# A nanobody against a Streptomyces YCII-related domain-containing protein

The target, a YCII-related domain-containing protein from Streptomyces: MYLVHAQFAPPAVGGMWGEEMHLAGEEIRRDPRVQHVSCHPDGPSGPVLGVFVLARTVEAAEEQVAELCHTALRASPGLSGWRLARCEVVLSVLS

The starting nanobody, numbered sequentially along its chain: DVQLVESGGGSVQAGGSLRLSCAASGKISSILFYGWFRQAPGKEREGVAAGFVSTGNTYYADSVKGRFTVSLDNAENTVYLQMNSLKPEDTALYYCAADVQGRDSSGNVVFILYWGQGTQVTVSS

Here is the predicted structure of the unmutated complex.
Amino acid sequence: MYLVHAQFAPPAVGGMWGEEMHLAGEEIRRDPRVQHVSCHPDGPSGPVLGVFVLARTVEAAEEQVAELCHTALRASPGLSGWRLARCEVVLSVLS
Amino acid sequence: DVQLVESGGGSVQAGGSLRLSCAASGKISSILFYGWFRQAPGKEREGVAAGFVSTGNTYYADSVKGRFTVSLDNAENTVYLQMNSLKPEDTALYYCAADVQGRDSSGNVVFILYWGQGTQVTVSS
Repeated sequence: MYLVHAQFAPPAVGGMWGEEMHLAGEEIRRDPRVQHVSCHPDGPSGPVLGVFVLARTVEAAEEQVAELCHTALRASPGLSGWRLARCEVVLSVLS
Repeated sequence: DVQLVESGGGSVQAGGSLRLSCAASGKISSILFYGWFRQAPGKEREGVAAGFVSTGNTYYADSVKGRFTVSLDNAENTVYLQMNSLKPEDTALYYCAADVQGRDSSGNVVFILYWGQGTQVTVSS
């Protein structure tokens, strides 16, 4: 299991979370490989979702979470202009 | 606002036991993820044990299965790690992590991940 940080870039300086980012997190949480999604709204580099995902490799974890994030952004008109800036494993939670 | 404080670390001989505690303080409604991580000098931080309240699932690193038990007391907002049959290779700085339910500026429910500062466990042979 891996913790993946999905960092988002807002459409304008100082863009805020809101209901749409919360809904994106809920959409991601519905995937059966995802155990939990946490929020880091005030991270030093901007807003981040922490995604706990079951995957066999670091590369698979990052690819799966990136795909889920892109799907959630496309499905949310209120997230127009938001982008996935970074998607990387930050911890191997368990081997 | 929320702080996680680990305690219960120390020195023990191989085969001994320790119980780590992680007390969450501040404005807490509920904990939904709770876990323990460890880092030995010169090594990367690794997951030891994790629990997810929403699924009821618990997970352990293979190196600690059958020896360590993670638990949560929701009433006391405290995460525990019971460590039995300790080995020298368990020597590390142990960190707790927990997701605490909160609200964003619009009033939506969010889960914010917090980390403790760590407690040292040293197992001598």

All structures and effects on binding described here were predicted by computer, and none was measured.

## Design 1: Asn57Thr

Predicted binding after Asn57Thr was worse than that of the parent sequence, at this stage the starting nanobody. Asn57, in the binder's CDR2, had only grazed target Gln35, and the variant could not be placed reliably on the target. Threonine is shorter and branches near the backbone, but so faint a contact did little to explain the loss.

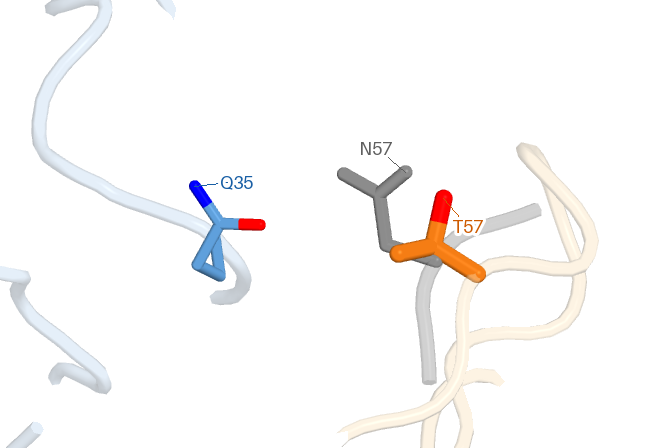
Asn57Thr near target Gln35, overlaid on the parent pose, with the old side chain gray, the new one orange and target residues blue. Here and below, any dashes link polar atoms that lie close in one sampled model; the text follows the consensus of the predictions, so the two can differ.

## Design 2: Asp99Glu

The Asp99Glu variant was predicted to engage the target less strongly than the parent sequence did. Asp99, in CDR3, had rested against target His36 and hydrogen-bonded to it. With glutamate, no dependable binding mode emerged. Since the charge was unchanged, the extra methylene may have carried the carboxylate beyond its best position.

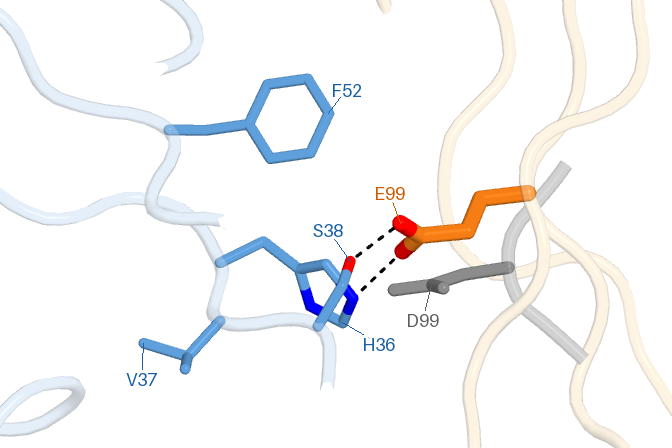
Asp99Glu with target His36, Val37, Ser38 and Phe52.

## Design 3: Ser105Phe

With Ser105Phe, predicted affinity worsened. This CDR3 serine had made no lasting contact with the target, and the variant's placement was uncertain. The contacts offered no explanation, although a large hydrophobic ring could have altered the shape of the loop.

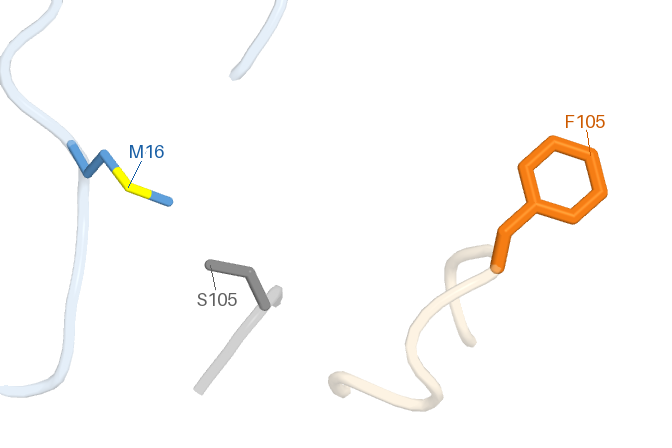
Ser105Phe near target Met16, overlaid on the parent pose.

## Design 4: Asp104Glu

Asp104Glu amounted to a downgrade in predicted binding. Like its CDR3 neighbor, Asp104 had lacked a steady partner on the target, yet lengthening it left the complex without a trustworthy model. No lost contact accounted for the result.

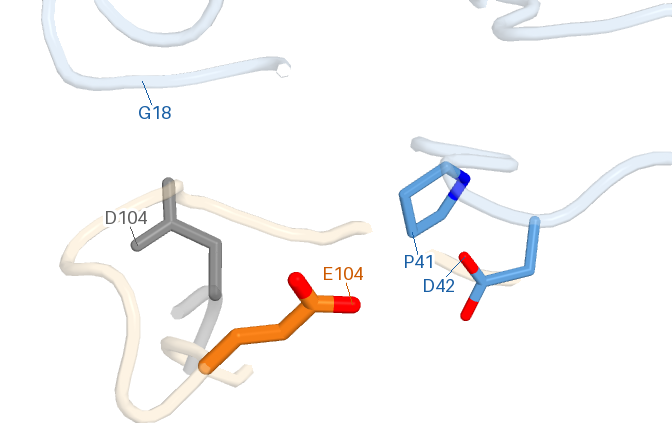
Asp104Glu with target Gly18, Pro41 and Asp42, overlaid on the parent pose.

## Design 5: Phe33Gly

The consequence of Phe33Gly was weaker predicted binding. The binder's Phe33, in CDR1, had lain against the target's Phe52, a strand residue. Glycine removed the whole side chain, and the variant found no convincing orientation. The pairing of the two rings had probably helped to seat the nanobody.

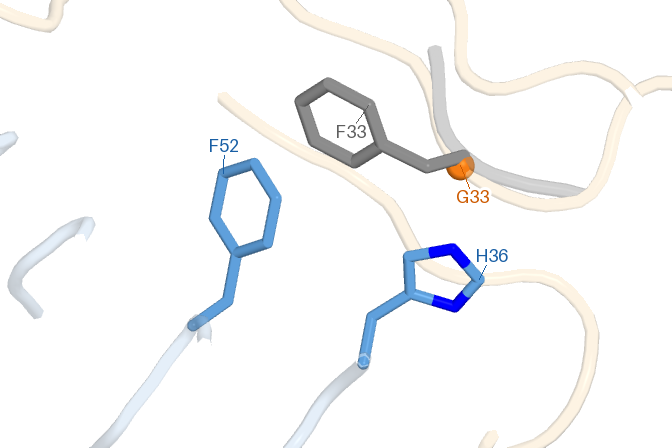
Phe33Gly with target His36 and Phe52.

## Design 6: Tyr59Phe

Tyr59Phe gave roughly the same predicted affinity as the parent sequence, which was retained. Tyr59, in CDR2, had leaned on target Met1 and Leu94 and formed a hydrogen bond with Gln35. Phenylalanine touched all of these residues but could not make the bond, while binder Asn108 picked up a contact with target Gly18. The hydroxyl therefore seemed dispensable as long as the nonpolar contacts survived.

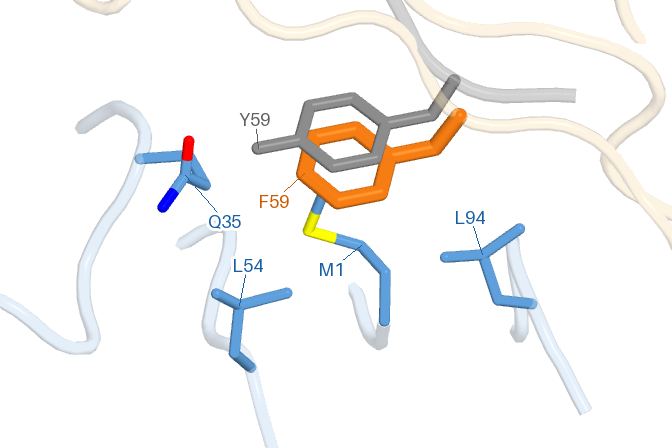
Tyr59Phe with target Met1, Gln35, Leu54 and Leu94.

## Design 7: Phe33Arg and Asp99Ser

Binding after Phe33Arg and Asp99Ser was predicted to be worse than that of the parent sequence. The mutations replaced the ring that met target Phe52 with a positive charge and removed the carboxylate beside target His36. The resulting complex could not be modelled with confidence. Each position had already proved sensitive on its own, so either change could have been responsible.

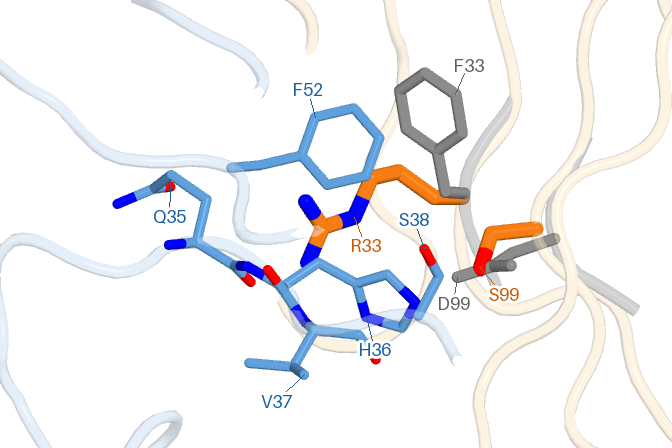
Phe33Arg and Asp99Ser with target Gln35, His36, Ser38 and Phe52, overlaid on the parent pose.

## Design 8: Tyr59Arg and Asn108Glu

The variant carrying Tyr59Arg and Asn108Glu was expected to engage the target less strongly than the parent sequence did. Tyr59 had covered the nonpolar target residues Met1 and Leu94, and Asn108, in CDR3, had lain against target Glu19. No reliable arrangement of the chains was found. Arginine may have suited the greasy patch poorly, or the new glutamate may have been repelled by Glu19.

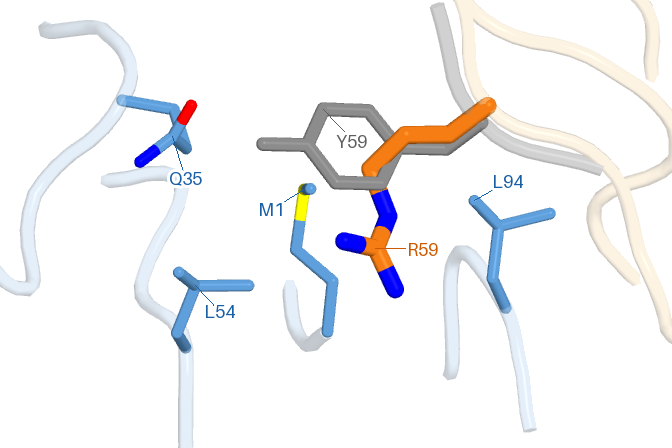
Tyr59Arg with target Met1, Gln35, Leu54 and Leu94, overlaid on the parent pose.

## Design 9: Leu32Gly and Asn108Gln

With Leu32Gly and Asn108Gln, predicted affinity improved greatly, and this design became the parent sequence. Position 32, in CDR1, only brushed target His36 both before and after the change. At position 108, the asparagine's contact with target Glu19 gave way to a glutamine contact with Met16, in a target loop.

The nanobody also shifted on the target. Its Phe33 reached target Val93, its Ser54 hydrogen-bonded to the backbone of target Gln35, and its Thr55 bonded to the same residue, while its Phe111 left target Arg29. The added freedom of glycine or the longer reach of glutamine may have allowed this better seating, but their contributions could not be separated.

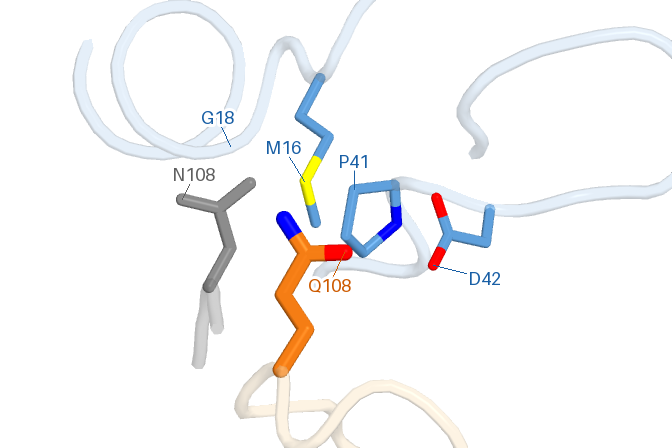
Asn108Gln with target Met16, Gly18, Pro41 and Asp42, with the earlier binder overlaid on the new pose.

## Design 10: Phe111Glu

Phe111Glu was a large upgrade to predicted binding and was carried into the parent sequence. Phe111, in CDR3, had rested on target His36 and Ser38, with its backbone hydrogen-bonded to His40. Glutamate gave up the His36 contact but kept the others, and it bonded to the backbone of target Cys39 through both its main chain and its side chain. Binder Asp99 also gained a hydrogen bond to target Ser38.

This stretch of target strand offers histidines, a serine and accessible backbone groups. A flexible, polar side chain plausibly matched that surface better than a bulky ring.

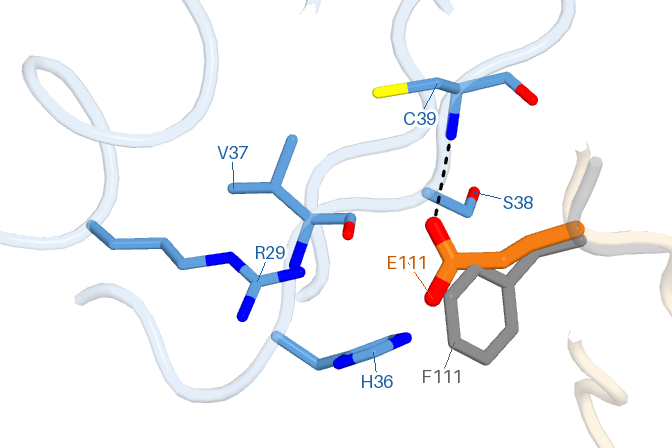
Phe111Glu with target Arg29, His36, Val37, Ser38 and Cys39.

## Design 11: Tyr59Met

The effect of Tyr59Met on predicted binding was about neutral, and the parent sequence kept its tyrosine. In the shifted pose, Tyr59 had contacted target Met1, Gln35 and Leu54 and hydrogen-bonded to Gln35. Methionine preserved the packing without the bond. Together with the phenylalanine result, this suggested that the site needed nonpolar bulk more than a ring or a hydroxyl.

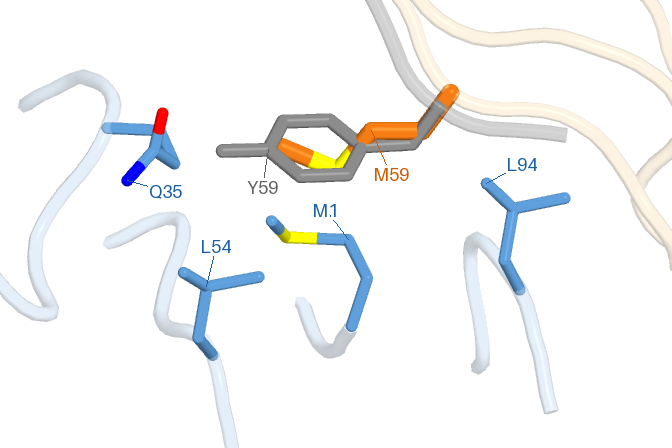
Tyr59Met with target Met1, Gln35, Leu54 and Leu94.

## Design 12: Phe52Gly and Asp104Glu

Phe52Gly with Asp104Glu produced a large loss of predicted affinity. The binder's Phe52, in CDR2, had nestled among target Met1, Gln35, His36 and Phe52, and binder Asp104 had sat near the like charge of target Asp42. The variant had no credible docked structure. Removing the ring probably hollowed out the interface, but Asp104Glu had been unfavorable alone in the earlier background and may have contributed.

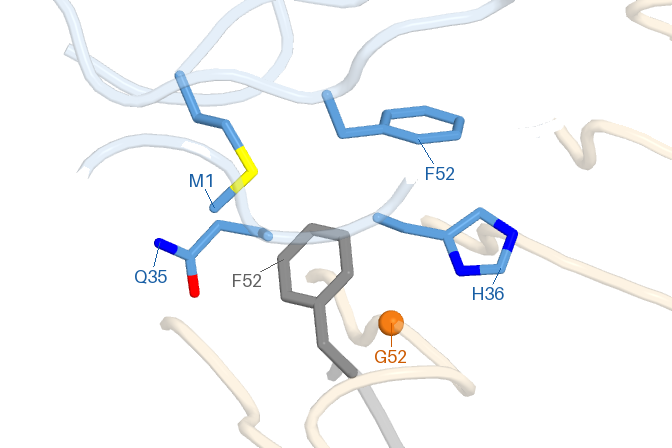
Binder Phe52Gly with target Met1, Gln35, His36 and Phe52.

## Design 13: Asp99Phe

Predicted binding after Asp99Phe was far worse than that of the parent sequence. Asp99 had touched target His36 and hydrogen-bonded to Ser38. Phenylalanine instead spread across target Leu3, Ser38, His40 and Phe52, and the side chain of binder Glu111 lost its bond to the target's Cys39 backbone.

Broader contact thus did not mean a better fit. With glutamate also disfavored here, and serine unsuccessful as part of a pair, the site appeared to prefer the particular combination of short reach and negative charge found in aspartate.

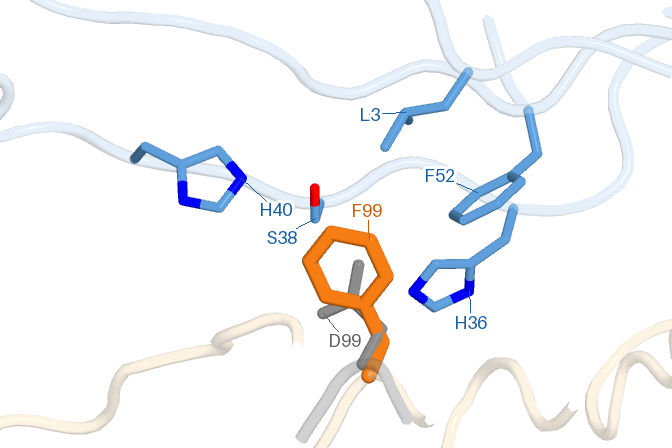
Asp99Phe with target Leu3, His36, Ser38, His40 and Phe52.

## Design 14: Val109Ile and Glu111Tyr

The variant with Val109Ile and Glu111Tyr was predicted to engage the target far less strongly than the parent sequence did. In CDR3, Val109 had skimmed target Cys39 and Pro41, whereas isoleucine skimmed His22. Tyr111 lay on target His36 and Ser38 and kept the main-chain pairing with Cys39, but lacked glutamate's side-chain bond to that residue and its backbone bond to His40.

Elsewhere, binder Ser54 lost its bond to target Gln35, the Asp99 bond to target Ser38 became a simple contact, and binder Tyr59 reached target Leu94. The result was consistent with a ring being unwelcome at position 111, although the isoleucine may have shared the blame.

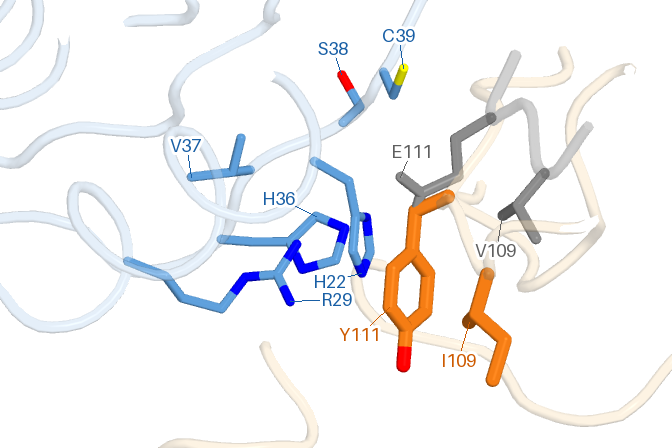
Glu111Tyr and Val109Ile with target His22, Arg29, His36, Ser38 and Cys39.

## Design 15: Ile112Pro

With Ile112Pro, predicted affinity improved, and the mutation joined the parent sequence. Isoleucine and proline at this CDR3 position both made only glancing contact with target His40. The hydrogen bonds from binder Asp99 to target Ser38 and from the Glu111 side chain to the target's Cys39 backbone disappeared, so neither seemed essential.

The contacts did not explain the gain. Proline restricts backbone rotation and may have steadied the loop in a shape suited to the target strand.

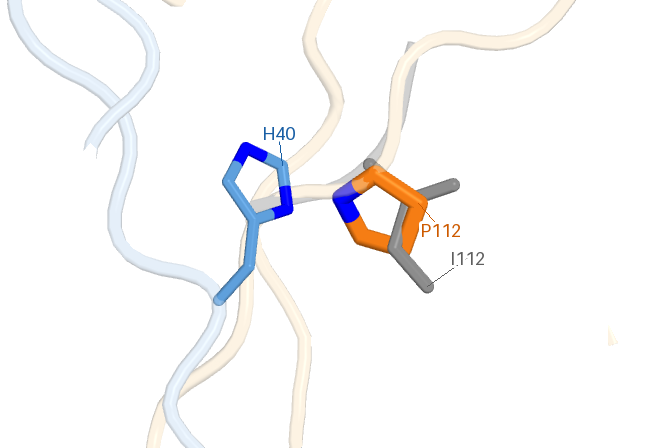
Ile112Pro beside target His40.

## Design 16: Gly32Glu

Gly32Glu was a step down in predicted binding and was not kept. Where glycine had scarcely reached target His36, glutamate pressed against it, and binder Glu111 gained contact with it too. Meanwhile, binder Asp99 lost its contact with His36, Ser54 lost its bond to the target's Gln35 backbone, and Thr55 no longer rested on Gln35. The added side chain may have crowded the histidine and unsettled the neighboring CDR2 contacts.

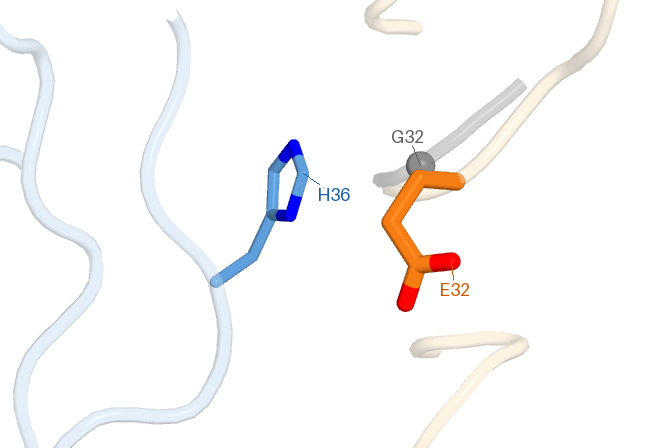
Gly32Glu beside target His36.

## Design 17: Phe52Lys and Ser54Val

The consequence of Phe52Lys and Ser54Val was far weaker predicted binding, and the parent sequence stood. Lysine put a charge where the binder's ring had met target Met1, Gln35, His36 and Phe52. Valine removed the hydroxyl that had bonded to the target's Gln35 backbone. The variant's position on the target remained unresolved. Either loss could have mattered, although both designs lacking the binder's Phe52 fared very poorly.

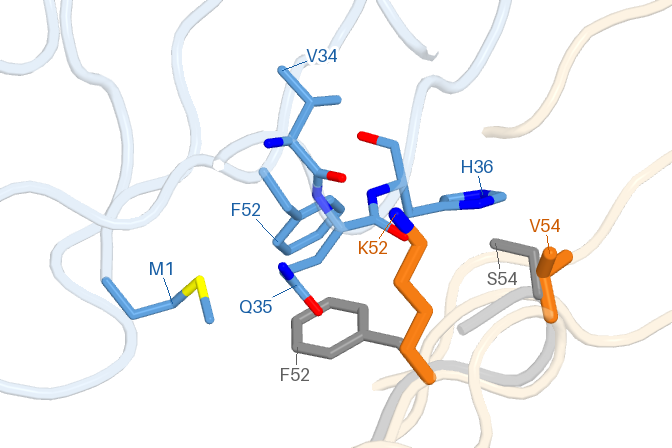
Binder Phe52Lys and Ser54Val with target Met1, Val34, Gln35, His36 and Phe52, overlaid on the parent pose.

## The best design

The best sequence was that of design 15, carrying Leu32Gly, Asn108Gln, Phe111Glu and Ile112Pro: DVQLVESGGGSVQAGGSLRLSCAASGKISSIGFYGWFRQAPGKEREGVAAGFVSTGNTYYADSVKGRFTVSLDNAENTVYLQMNSLKPEDTALYYCAADVQGRDSSGQVVEPLYWGQGTQVTVSS

It was predicted to bind far better than the starting nanobody, and its interface was modelled with confidence.

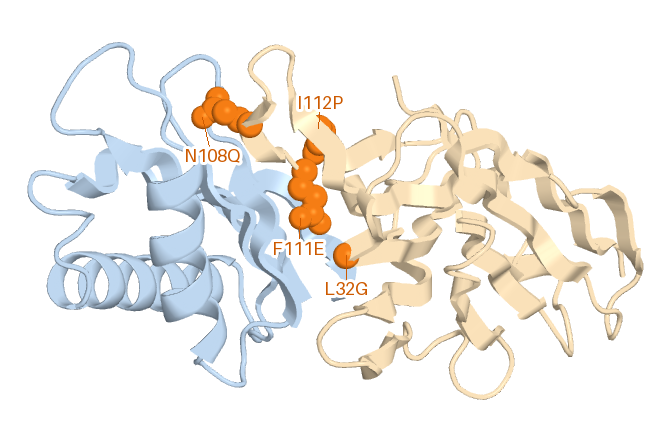
The final complex, with the target pale blue, the binder pale orange and the side chains that differ from the start as orange spheres.

## What the target wants from a binder

The predictions favored aromatic side chains at binder positions 33 and 52, both against the target's Phe52. Position 59 accepted tyrosine, phenylalanine or methionine over the patch around target Met1. Framework Phe37 and Trp115, never varied, added nonpolar contact with target Leu91.

Along the target strand from Gln35 to His40, the predictions favored polar partners. Binder Ser54, Thr55 and Asn57 hydrogen-bonded to Gln35, and the short Asp99 sat against His36. Glu111, the largest gain traced to a single mutation, ended up bonded to His36 and paired with the Cys39 backbone, with proline preferred next to it at position 112. Gly32 and Gln108 were favored as a pair, the glutamine ultimately touching target Met16 and Pro41 and bonding to the backbone of Trp17 and Gly18.

The predictions argued against stripping the rings from binder positions 33 and 52, placing rings at 99 or 111, and putting glutamate at 32. They also disfavored phenylalanine at 105 and even modest changes such as threonine at 57 or glutamate at 99 or 104. Overall, they favored matching each side chain's size and polarity to its patch of the target over simply adding contact.